Scientist: The target is a zinc ribbon domain-containing protein from Burkholderiales: MNHSAEPDDMPGLSVFEKSCAYCGARFRVLASHLPRQDVPEAYACPECGKHYELESAVEPEVRLLKPRSDGKQDRYQETMF

The starting antibody Fv, with its heavy (H:) and light (L:) chains each numbered sequentially, is: VH: EVQLEQSGAELMKPGASVKISCKATGYTGTGYLWEWIKQRPGHSLEWIGEILQEDGQTYYNEKVKGKVTFTADASSNTAYMQLSSLTSEDSAVYYCARRNVRTIYWGQGTTLTVSS VL: DIELTQSPATLSVTPGDSVSLSCRASQSVYKYLHWYQQKSHESPRLLIKYADTLESGIPSRFSGSGSGTDFTLSINSVETEDFGVYFCQQIFSYPLTFGGGTKLDIK

Backbone model:
């Protein structure tokens, strides 16, 4: 019987709002947590793609609350100096 | 396995209120989001809103503002949706879904019939 | 609210045919679109996440593509178990919305 990758762990779920530092969009972040199994995961602003990190069990889900406030349509580009 | 069991079918008169329940079994925990979806006969699925079990945060579809109230009871792993001032437009199948970012489980649906 | 327009409304096929179902959004939802299958008297079943990611346990004959406003669900070599209604759902912004559905009839 296949019990190996059983996914019914007891995750926490944190839900919080974030304002994008680049484009000003406001969005909700949904992050699942597993006891002692959280790792650094990336998520992105749903409008511009600016990446963020937090500790979670898997990649967070994001949902737009307010559109970007900067009047642009560009994607965030990580600038290496 | 996680299963969602919804309360049974309801036959109601216009103007009444009804409370539909959705109980999760198969594991324990509080880190989930409950979603509610309406489906009228011959119509598509309509997202009603959601409630976070842990702290009771809610988000309602504006179309149901004042009609619907969500609650959740973490100790019993049960979510509730109350509909008030029922009309024939509220006749539908109502689904609950329980999710995190990895998984989503759906209840079997609860049929509500509002008949004058 | 973001409207999702699905076409065709109904599609009749013979098992073994390959089909494509269309979902168009009234404004960009980027890749934040899911596909569901619903059989008669059943709850919806998640098939595809984020436009193109196959849900665990879903047969590989299902695939999704697209981004922005135009999305496609493809079924290669349709099987008799695939009949039902297919819905797209955007999860980009509140309120979350579903398309009107495409009914797949198997001859």
């Amino acid at each position: 019987m296949n019990h190996s990758a059983e996914p019914d762990d007891m995750p926490g779920l944190s839900v919080f709002e974030k304002s994008c530092a680049y484009c000003g969009a406001r969005f909700r972040v949904l992050a699942s947590h597993l006891p002692r199994q959280d790792v650094p995961e990336a998520y992105a602003c749903p409008e511009c793609g600016k990446h963020y990190e937090l500790e979670s069990a898997v990649e967070p889900e994001v949902r737009l609350l307010k559109p970007r406030s900067d009047g642009k349509q560009d994607r965030y580009q990580e600038t290496m100096f | 396995e996680v299963q969602l069991e919804q309360s049974g079918a309801e036959l109601m008169k216009p103007g009444a209120s009804v409370k539909i329940s959705c109980k999760a079994t198969g594991y324990t925990g509080t880190g989930y989001l409950w979603e509610w979806i309406k489906q009228r006969p011959g119509h598509s699925l309509e997202w009603i809103g959601e409630i976070l079990q842990e702290d009771g945060q809610t988000y309602y579809n504006e179309k149901v503002k004042g009609k619907v109230t969500f609650t959740a009871d973490a100790s019993s792993n049960t979510a509730y949706m109350q509909l008030s001032s029922l009309t024939s437009e509220d006749s539908a199948v109502y689904y609950c879904a329980r999710r995190n970012v990895r998984t989503i489980y759906w209840g079997q649906g609860t049929t509500l019939t509002v008949s004058s | 609210d973001i409207e999702l327009t699905q076409s065709p409304a109904t599609l009749s096929v013979t098992p073994g045919d390959s089909v494509s179902l269309s979902c168009r959004a009234s404004q960009s939802v980027y890749k934040y679109l899911h596909w569901y299958q619903q059989k008669s008297h059943e709850s919806p079943r998640l098939l595809i996440k984020y436009a193109d990611t196959l849900e665990s346990g879903i047969p590989s004959r299902f695939s999704g593509s697209g981004s922005g406003t135009d999305f496609t669900l493809s079924i290669n070599s349709v099987e008799t178990e695939d009949f039902g209604v297919y819905f797209c759902q955007q999860i980009f912004s509140y309120p979350l919305t579903f398309g009107g559905g495409t009914k797949l009839d198997i001859k």

Colleague: Every structure and binding outcome here comes from computation, not from experiment.

Scientist: The first step changes L:tyrosine 30 to phenylalanine. What happens?

Colleague: The tyrosine, in CDR-L1, only grazes target Pro46, Glu47 and Arg75. Predicted binding is about the same, so the starting design remains the incumbent. Phenylalanine just brushes Pro46, and the hydroxyl seems to matter little in this pose.

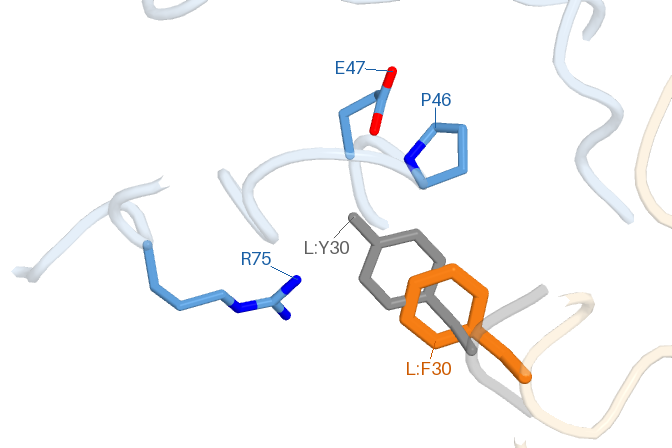
L:tyrosine 30 to phenylalanine near target Pro46, Glu47 and Arg75, with the old side chain gray, the new one orange and target residues blue. Here and below, any dashes link polar atoms that lie close in one sampled model; the description keeps to bonds found in a majority of the models.

Scientist: What about L:phenylalanine 92 to valine?

Colleague: This CDR-L3 ring rests against target Pro46 and Leu64, while its backbone hydrogen-bonds to that of Leu64. The mutation is predicted to strengthen binding and is kept. Valine preserves the backbone bond without the packing, suggesting the ring is dispensable. Contacts also change elsewhere, with H:Tyr59 meeting target Arg28 and H:Gly31 losing its bond to target Pro11, so the gain may be indirect.

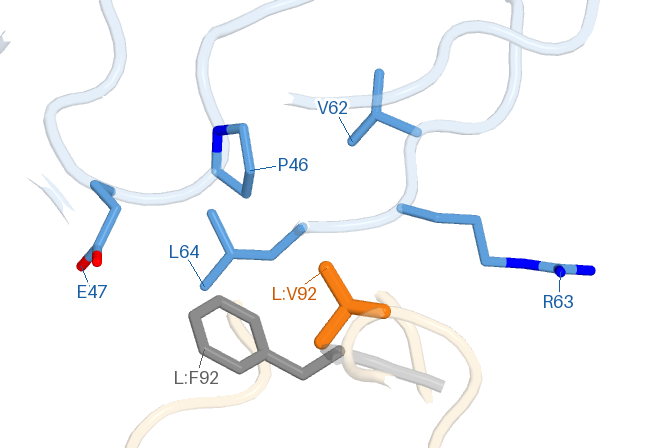
L:phenylalanine 92 to valine, beside target Pro46, Arg63 and Leu64.

Scientist: And H:valine 101 to isoleucine?

Colleague: The valine, in CDR-H3, nestles among target Leu30, Ala31, Ser32, Val58 and Glu61, its backbone bonding to Ser32. The variant is predicted to bind worse and is dropped. Isoleucine keeps that bond and trades Ala31 for target Leu13, which does not obviously explain the decline.

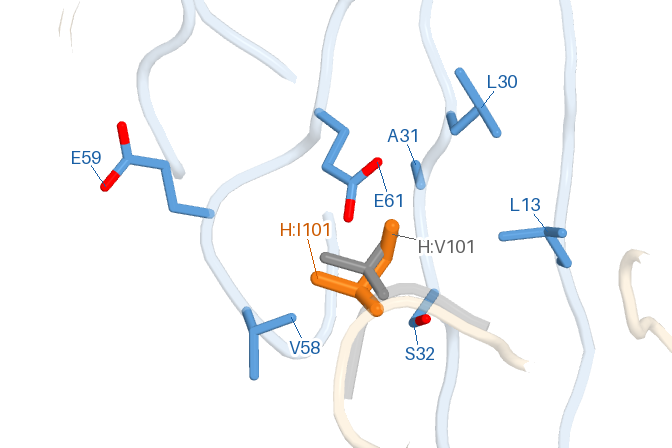
H:valine 101 to isoleucine, among target Leu13, Leu30, Ser32 and Val58.

Scientist: Suppose H:arginine 102 goes to tyrosine, and L:tyrosine 32 to isoleucine?

Colleague: The arginine lies against target Ser32, Leu34 and Val58, and the tyrosine against target Val62. This pair is predicted to weaken binding greatly, so the incumbent stays. H:Tyr102 retains only Val58, L:Ile32 hardly reaches Val62, and L:Ile91 loses a backbone bond to target Arg63. Thinner packing on both chains is a plausible cause, though neither mutation is isolated.

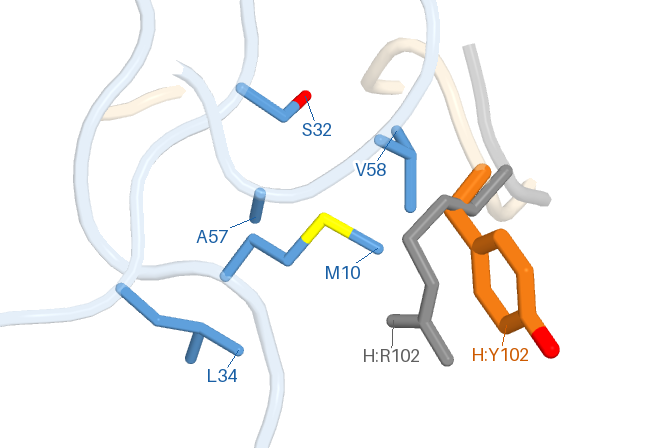
H:arginine 102 to tyrosine, near target Ser32, Leu34 and Val58.

Scientist: The next step combines H:glycine 31 to asparagine, L:tyrosine 30 to leucine and L:isoleucine 91 to arginine.

Colleague: The glycine skims target residues 11 to 13. In the incumbent, the tyrosine packs and hydrogen-bonds with target Pro46 and Glu47, while the isoleucine touches target Glu61 and bonds through its backbone to Arg63. The combination is predicted to bind better, and all three carry forward.

H:Asn31 hydrogen-bonds to the backbone of target Leu13, and L:Leu30 keeps Pro46. L:Arg91 sits near the like-charged target Arg63, which loses its salt bridge to H:Glu35. Securing the Leu13 strand may outweigh those costs, but the credit cannot be divided.

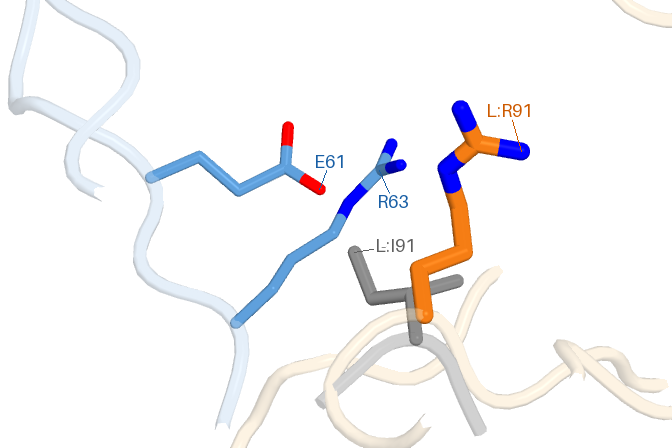
L:isoleucine 91 to arginine, beside target Glu61 and Arg63.

Scientist: How does H:valine 101 to isoleucine fare in this background?

Colleague: The valine now touches target Gly12, Ser32 and Leu34, with a backbone bond to Glu6. Predicted binding is essentially unchanged, and valine stays. Isoleucine contacts target Leu13, Leu30, Ala31, Ser32 and Val58 instead. The effect of its extra carbon apparently depends on the surrounding pose.

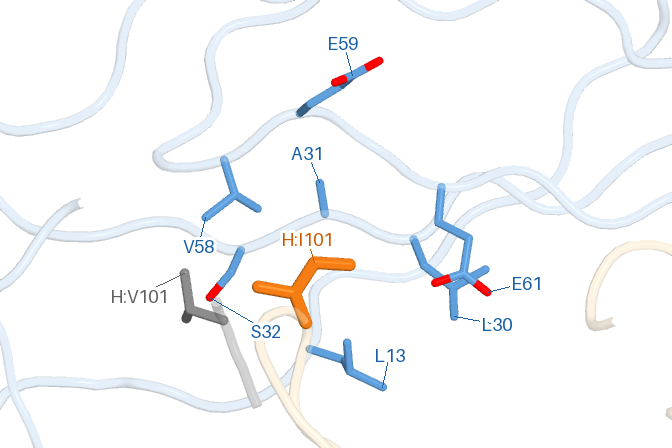
H:valine 101 to isoleucine, with target Leu13, Leu30, Ala31, Ser32 and Val58.

Scientist: What of H:tyrosine 27 to phenylalanine, H:leucine 33 to phenylalanine and L:leucine 30 to tryptophan?

Colleague: On the target, H:Tyr27 contacts Pro7 and Asp8, H:Leu33 contacts Leu13 and Leu30, and L:Leu30 contacts Pro46. The variant is predicted to bind about as well, leaving the incumbent in place. The pose shifts, bringing H:Phe27 to target Pro11 and H:Phe33 to target Val15 and Leu30. The tryptophan spreads over target residues 46 to 49 and Arg75, but H:Tyr59 leaves target Arg28 and Leu65. Gains and losses may cancel.

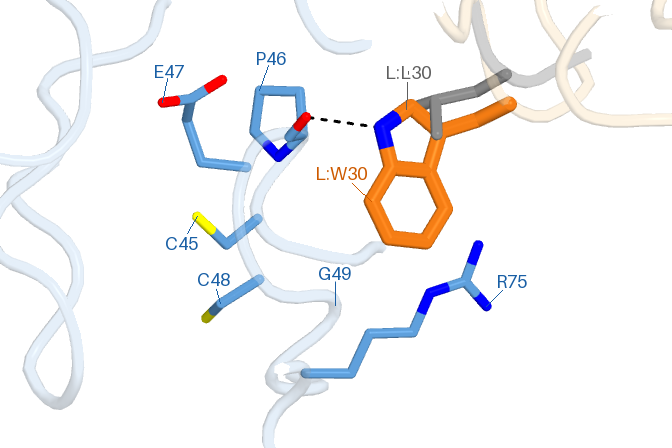
L:leucine 30 to tryptophan, near target Pro46, Glu47, Cys48, Gly49 and Arg75.

Scientist: Then come H:threonine 30 to glycine, H:arginine 102 to leucine and L:tyrosine 50 to tryptophan.

Colleague: The threonine brushes target Met10 and Pro11. The arginine bonds to target Gln37 and touches Val58, and the tyrosine both packs and bonds with target Glu61. Predicted binding holds level, so none is kept. H:Leu102 covers target Ser32, Leu34 and Val58, while L:Trp50 meets Glu61 without a hydrogen bond. H:Asn31 also loses its backbone pairing with target Leu13, so new packing perhaps just offsets lost bonds.

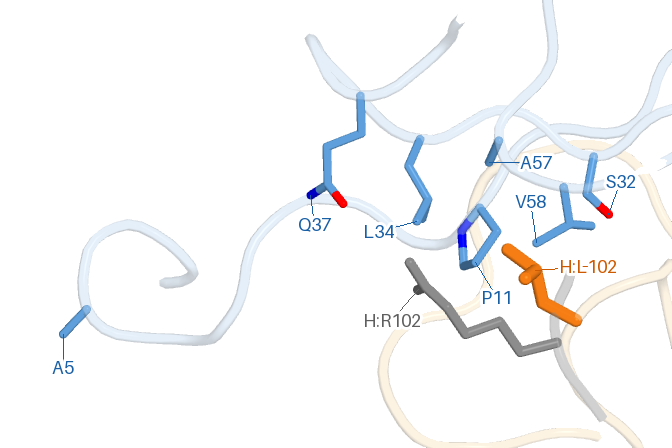
H:arginine 102 to leucine, among target Ser32, Leu34, Gln37 and Val58.

Scientist: And H:threonine 30 to tryptophan, with L:leucine 30 to isoleucine?

Colleague: The threonine still scarcely reaches target Met10 and Pro11, and the leucine sits on target Pro46. This step is predicted to strengthen binding and gives a new incumbent. H:Trp30 lies across target Met10, Gly12, Leu13 and Ser14, pairing its backbone with Pro11, while H:Arg99 and H:Val101 gain bonds to target Ser32. Since L:Ile30 simply keeps Pro46, the broad indole ring is the likelier contributor, though this step does not separate them.

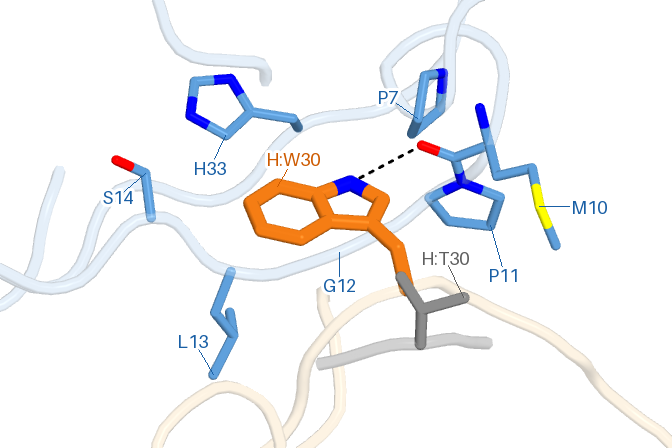
H:threonine 30 to tryptophan, alongside target Met10, Pro11, Gly12, Leu13 and Ser14.

Scientist: What does H:glutamate 50 to tyrosine do?

Colleague: This CDR-H2 glutamate forms salt bridges with target Arg28 and Arg63. The variant is predicted to bind far worse and is discarded. No reliable pose emerges, but a bulky neutral ring presumably cannot replace a negative charge shared between arginines.

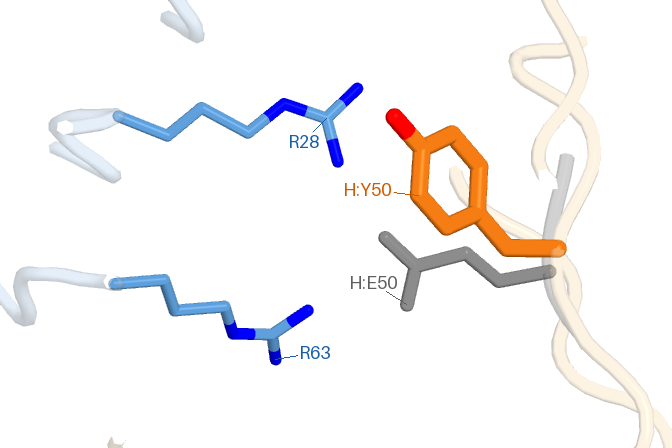
H:glutamate 50 to tyrosine, laid onto the earlier pose beside target Arg28 and Arg63.

Scientist: How about H:tryptophan 30 to threonine, H:valine 101 to isoleucine and L:isoleucine 30 to glycine?

Colleague: The tryptophan spans target Met10 to Ser14, the valine touches target Pro11, Gly12, Ser32 and Leu34, and the isoleucine meets target Pro46. Binding is predicted to weaken, and the incumbent stands. Neither H:Thr30 nor L:Gly30 holds a lasting contact, and H:Ile101 moves toward target Leu30 and Val58 without valine's backbone bond to Ser32. That fits a role for the tryptophan, although any of the three could contribute.

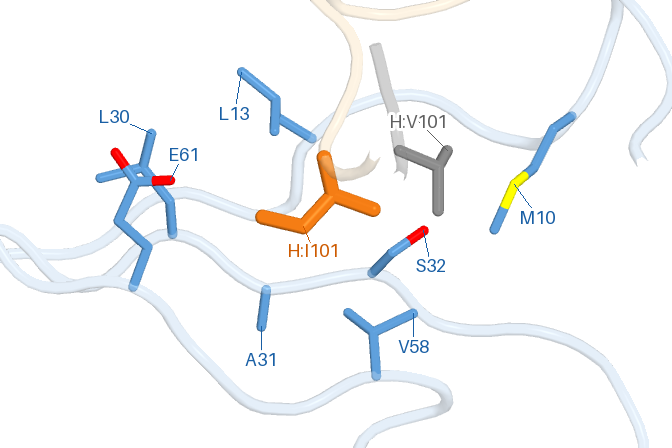
H:valine 101 to isoleucine, near target Leu13, Leu30, Ser32 and Val58.

Scientist: Next is H:leucine 33 to tryptophan with L:tyrosine 32 to phenylalanine.

Colleague: The leucine fits against target Leu13 and Leu30, and the tyrosine against target Glu61 and Val62. Together the mutations are predicted to weaken binding sharply, and both are dropped. With no dependable pose, contacts cannot say why. Tryptophan may be too large where phenylalanine seemed tolerated, but the missing L:Tyr32 hydroxyl could also matter.

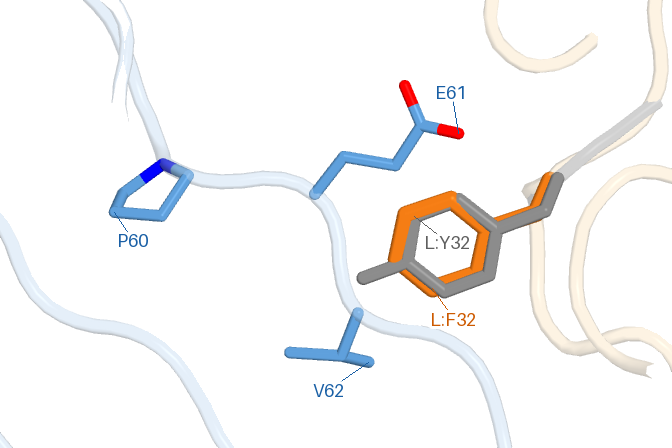
L:tyrosine 32 to phenylalanine, laid onto the earlier pose near target Pro60, Glu61 and Val62.

Scientist: And H:asparagine 31 to phenylalanine, plus H:leucine 52 to lysine?

Colleague: The asparagine bonds to the backbone of target Leu13, and the leucine rests on target Val15. This design is predicted to bind much worse and is set aside. H:Phe31 finds no stable contact, H:Lys52 only grazes target Met1 and Val15, and H:Trp30 slips off target Gly12 and Leu13. Removing a polar anchor and placing a charge beside a hydrophobic residue could each loosen this strand's contacts.

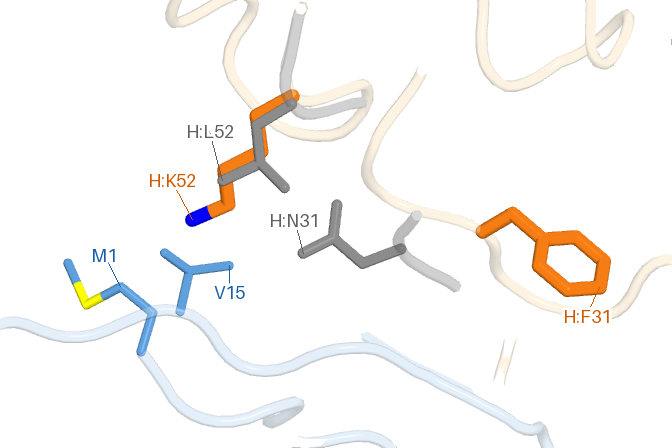
H:asparagine 31 to phenylalanine and H:leucine 52 to lysine, with target Met1 and Val15 and the old binder laid onto the new pose.

Scientist: What follows from H:leucine 52 to isoleucine and L:valine 92 to lysine?

Colleague: The leucine touches target Val15, and the valine pairs backbones with target Leu64. The variant is predicted to bind worse, so neither is adopted. Both contacts survive, leaving no clear local explanation. Farther away, H:Leu33 loses target Leu13 and H:Tyr59 loses target Arg28, which may outweigh gains such as a salt bridge from L:Arg91 to target Glu61.

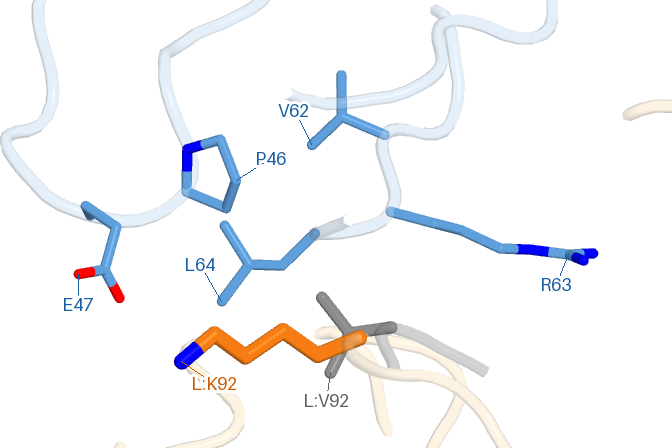
L:valine 92 to lysine, beside target Glu47, Arg63 and Leu64.

Scientist: Suppose L:isoleucine 30 goes to leucine, and L:tyrosine 50 to phenylalanine?

Colleague: The isoleucine sits on target Pro46, and the tyrosine packs and hydrogen-bonds with target Glu61. Little changes in predicted binding, and the incumbent remains. Leucine keeps Pro46, while phenylalanine lies along target Glu59, Pro60 and Glu61. As with tryptophan there, ring packing may make up for the hydroxyl.

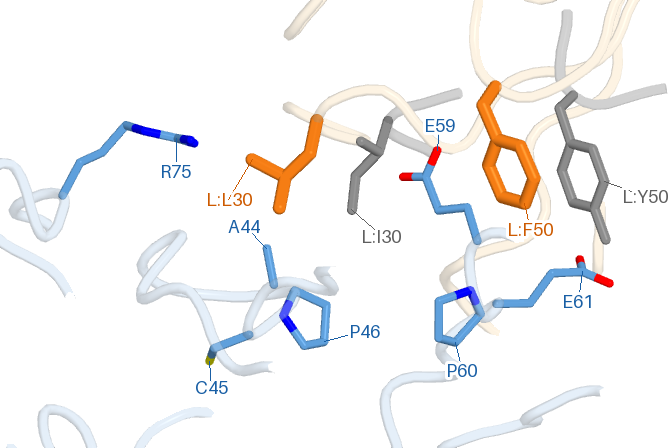
L:tyrosine 50 to phenylalanine and L:isoleucine 30 to leucine, with target Pro46, Glu59, Pro60 and Glu61.

Scientist: What about H:glycine 29 to proline, H:tyrosine 32 to glutamate and H:leucine 52 to tyrosine?

Colleague: The glycine skims target Met10 and Pro11, the tyrosine covers target Gly12, and the leucine meets target Val15. The set is predicted to weaken binding and is not kept. H:Pro29 reaches Pro11 and H:Tyr52 spans target Leu13 and Val15, but H:Glu32 only brushes Leu13. H:Leu33 also loses both target leucines, and H:Gln57 its bond to target Arg28. Disturbed hydrophobic packing is one possible cause.

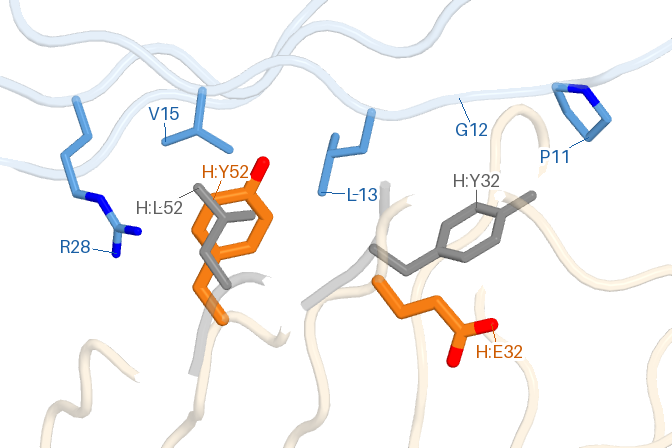
H:leucine 52 to tyrosine and H:tyrosine 32 to glutamate, near target Gly12, Leu13, Val15 and Arg28.

Scientist: Which design is best overall?

Colleague: The incumbent from step nine, which has a confidently modelled interface and is predicted to bind far better than the start. It carries H:Trp30, H:Asn31, L:Ile30, L:Arg91 and L:Val92: VH: EVQLEQSGAELMKPGASVKISCKATGYTGWNYLWEWIKQRPGHSLEWIGEILQEDGQTYYNEKVKGKVTFTADASSNTAYMQLSSLTSEDSAVYYCARRNVRTIYWGQGTTLTVSS VL: DIELTQSPATLSVTPGDSVSLSCRASQSVIKYLHWYQQKSHESPRLLIKYADTLESGIPSRFSGSGSGTDFTLSINSVETEDFGVYFCQQRVSYPLTFGGGTKLDIK

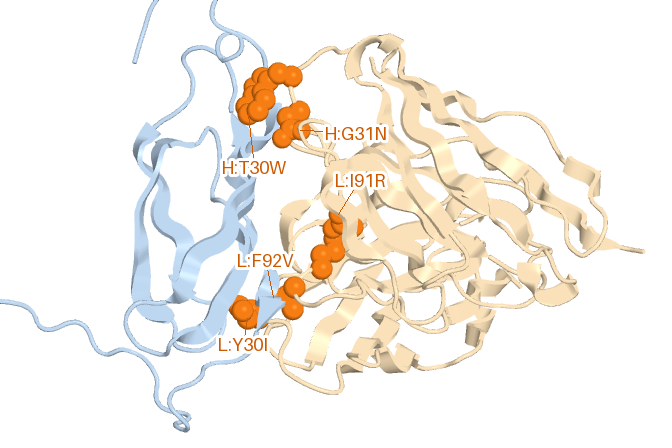
The final complex, with the target pale blue, the binder pale orange and side chains that differ from the start as orange spheres.

Scientist: So what does this target want from a binder?

Colleague: The predictions favor an acidic residue at H:50 to bridge target Arg28 and Arg63, with L:Tyr94 hydrogen-bonding to both. Along target Met10 to Val15, they favor a broad aromatic at H:30, a small hydrogen-bonding residue at H:31, tyrosine at H:32 and leucines at H:33 and H:52, though most of that evidence comes from combined mutations. Valine suits H:101, beside target Ser32, and L:92, whose backbone pairs with target Leu64. L:30 accepts various hydrophobic residues, and L:50 other aromatics.

The predictions argue most directly against trading H:Glu50 for a neutral ring, and isoleucine at H:101 brings no gain. Less certainly, they discourage bulky rings at H:31, tryptophan at H:33, replacing L:Tyr32, and charges at H:32, H:52 or L:92. Extra contacts appear to help little when they cost the packing and hydrogen bonds already holding the target's strands.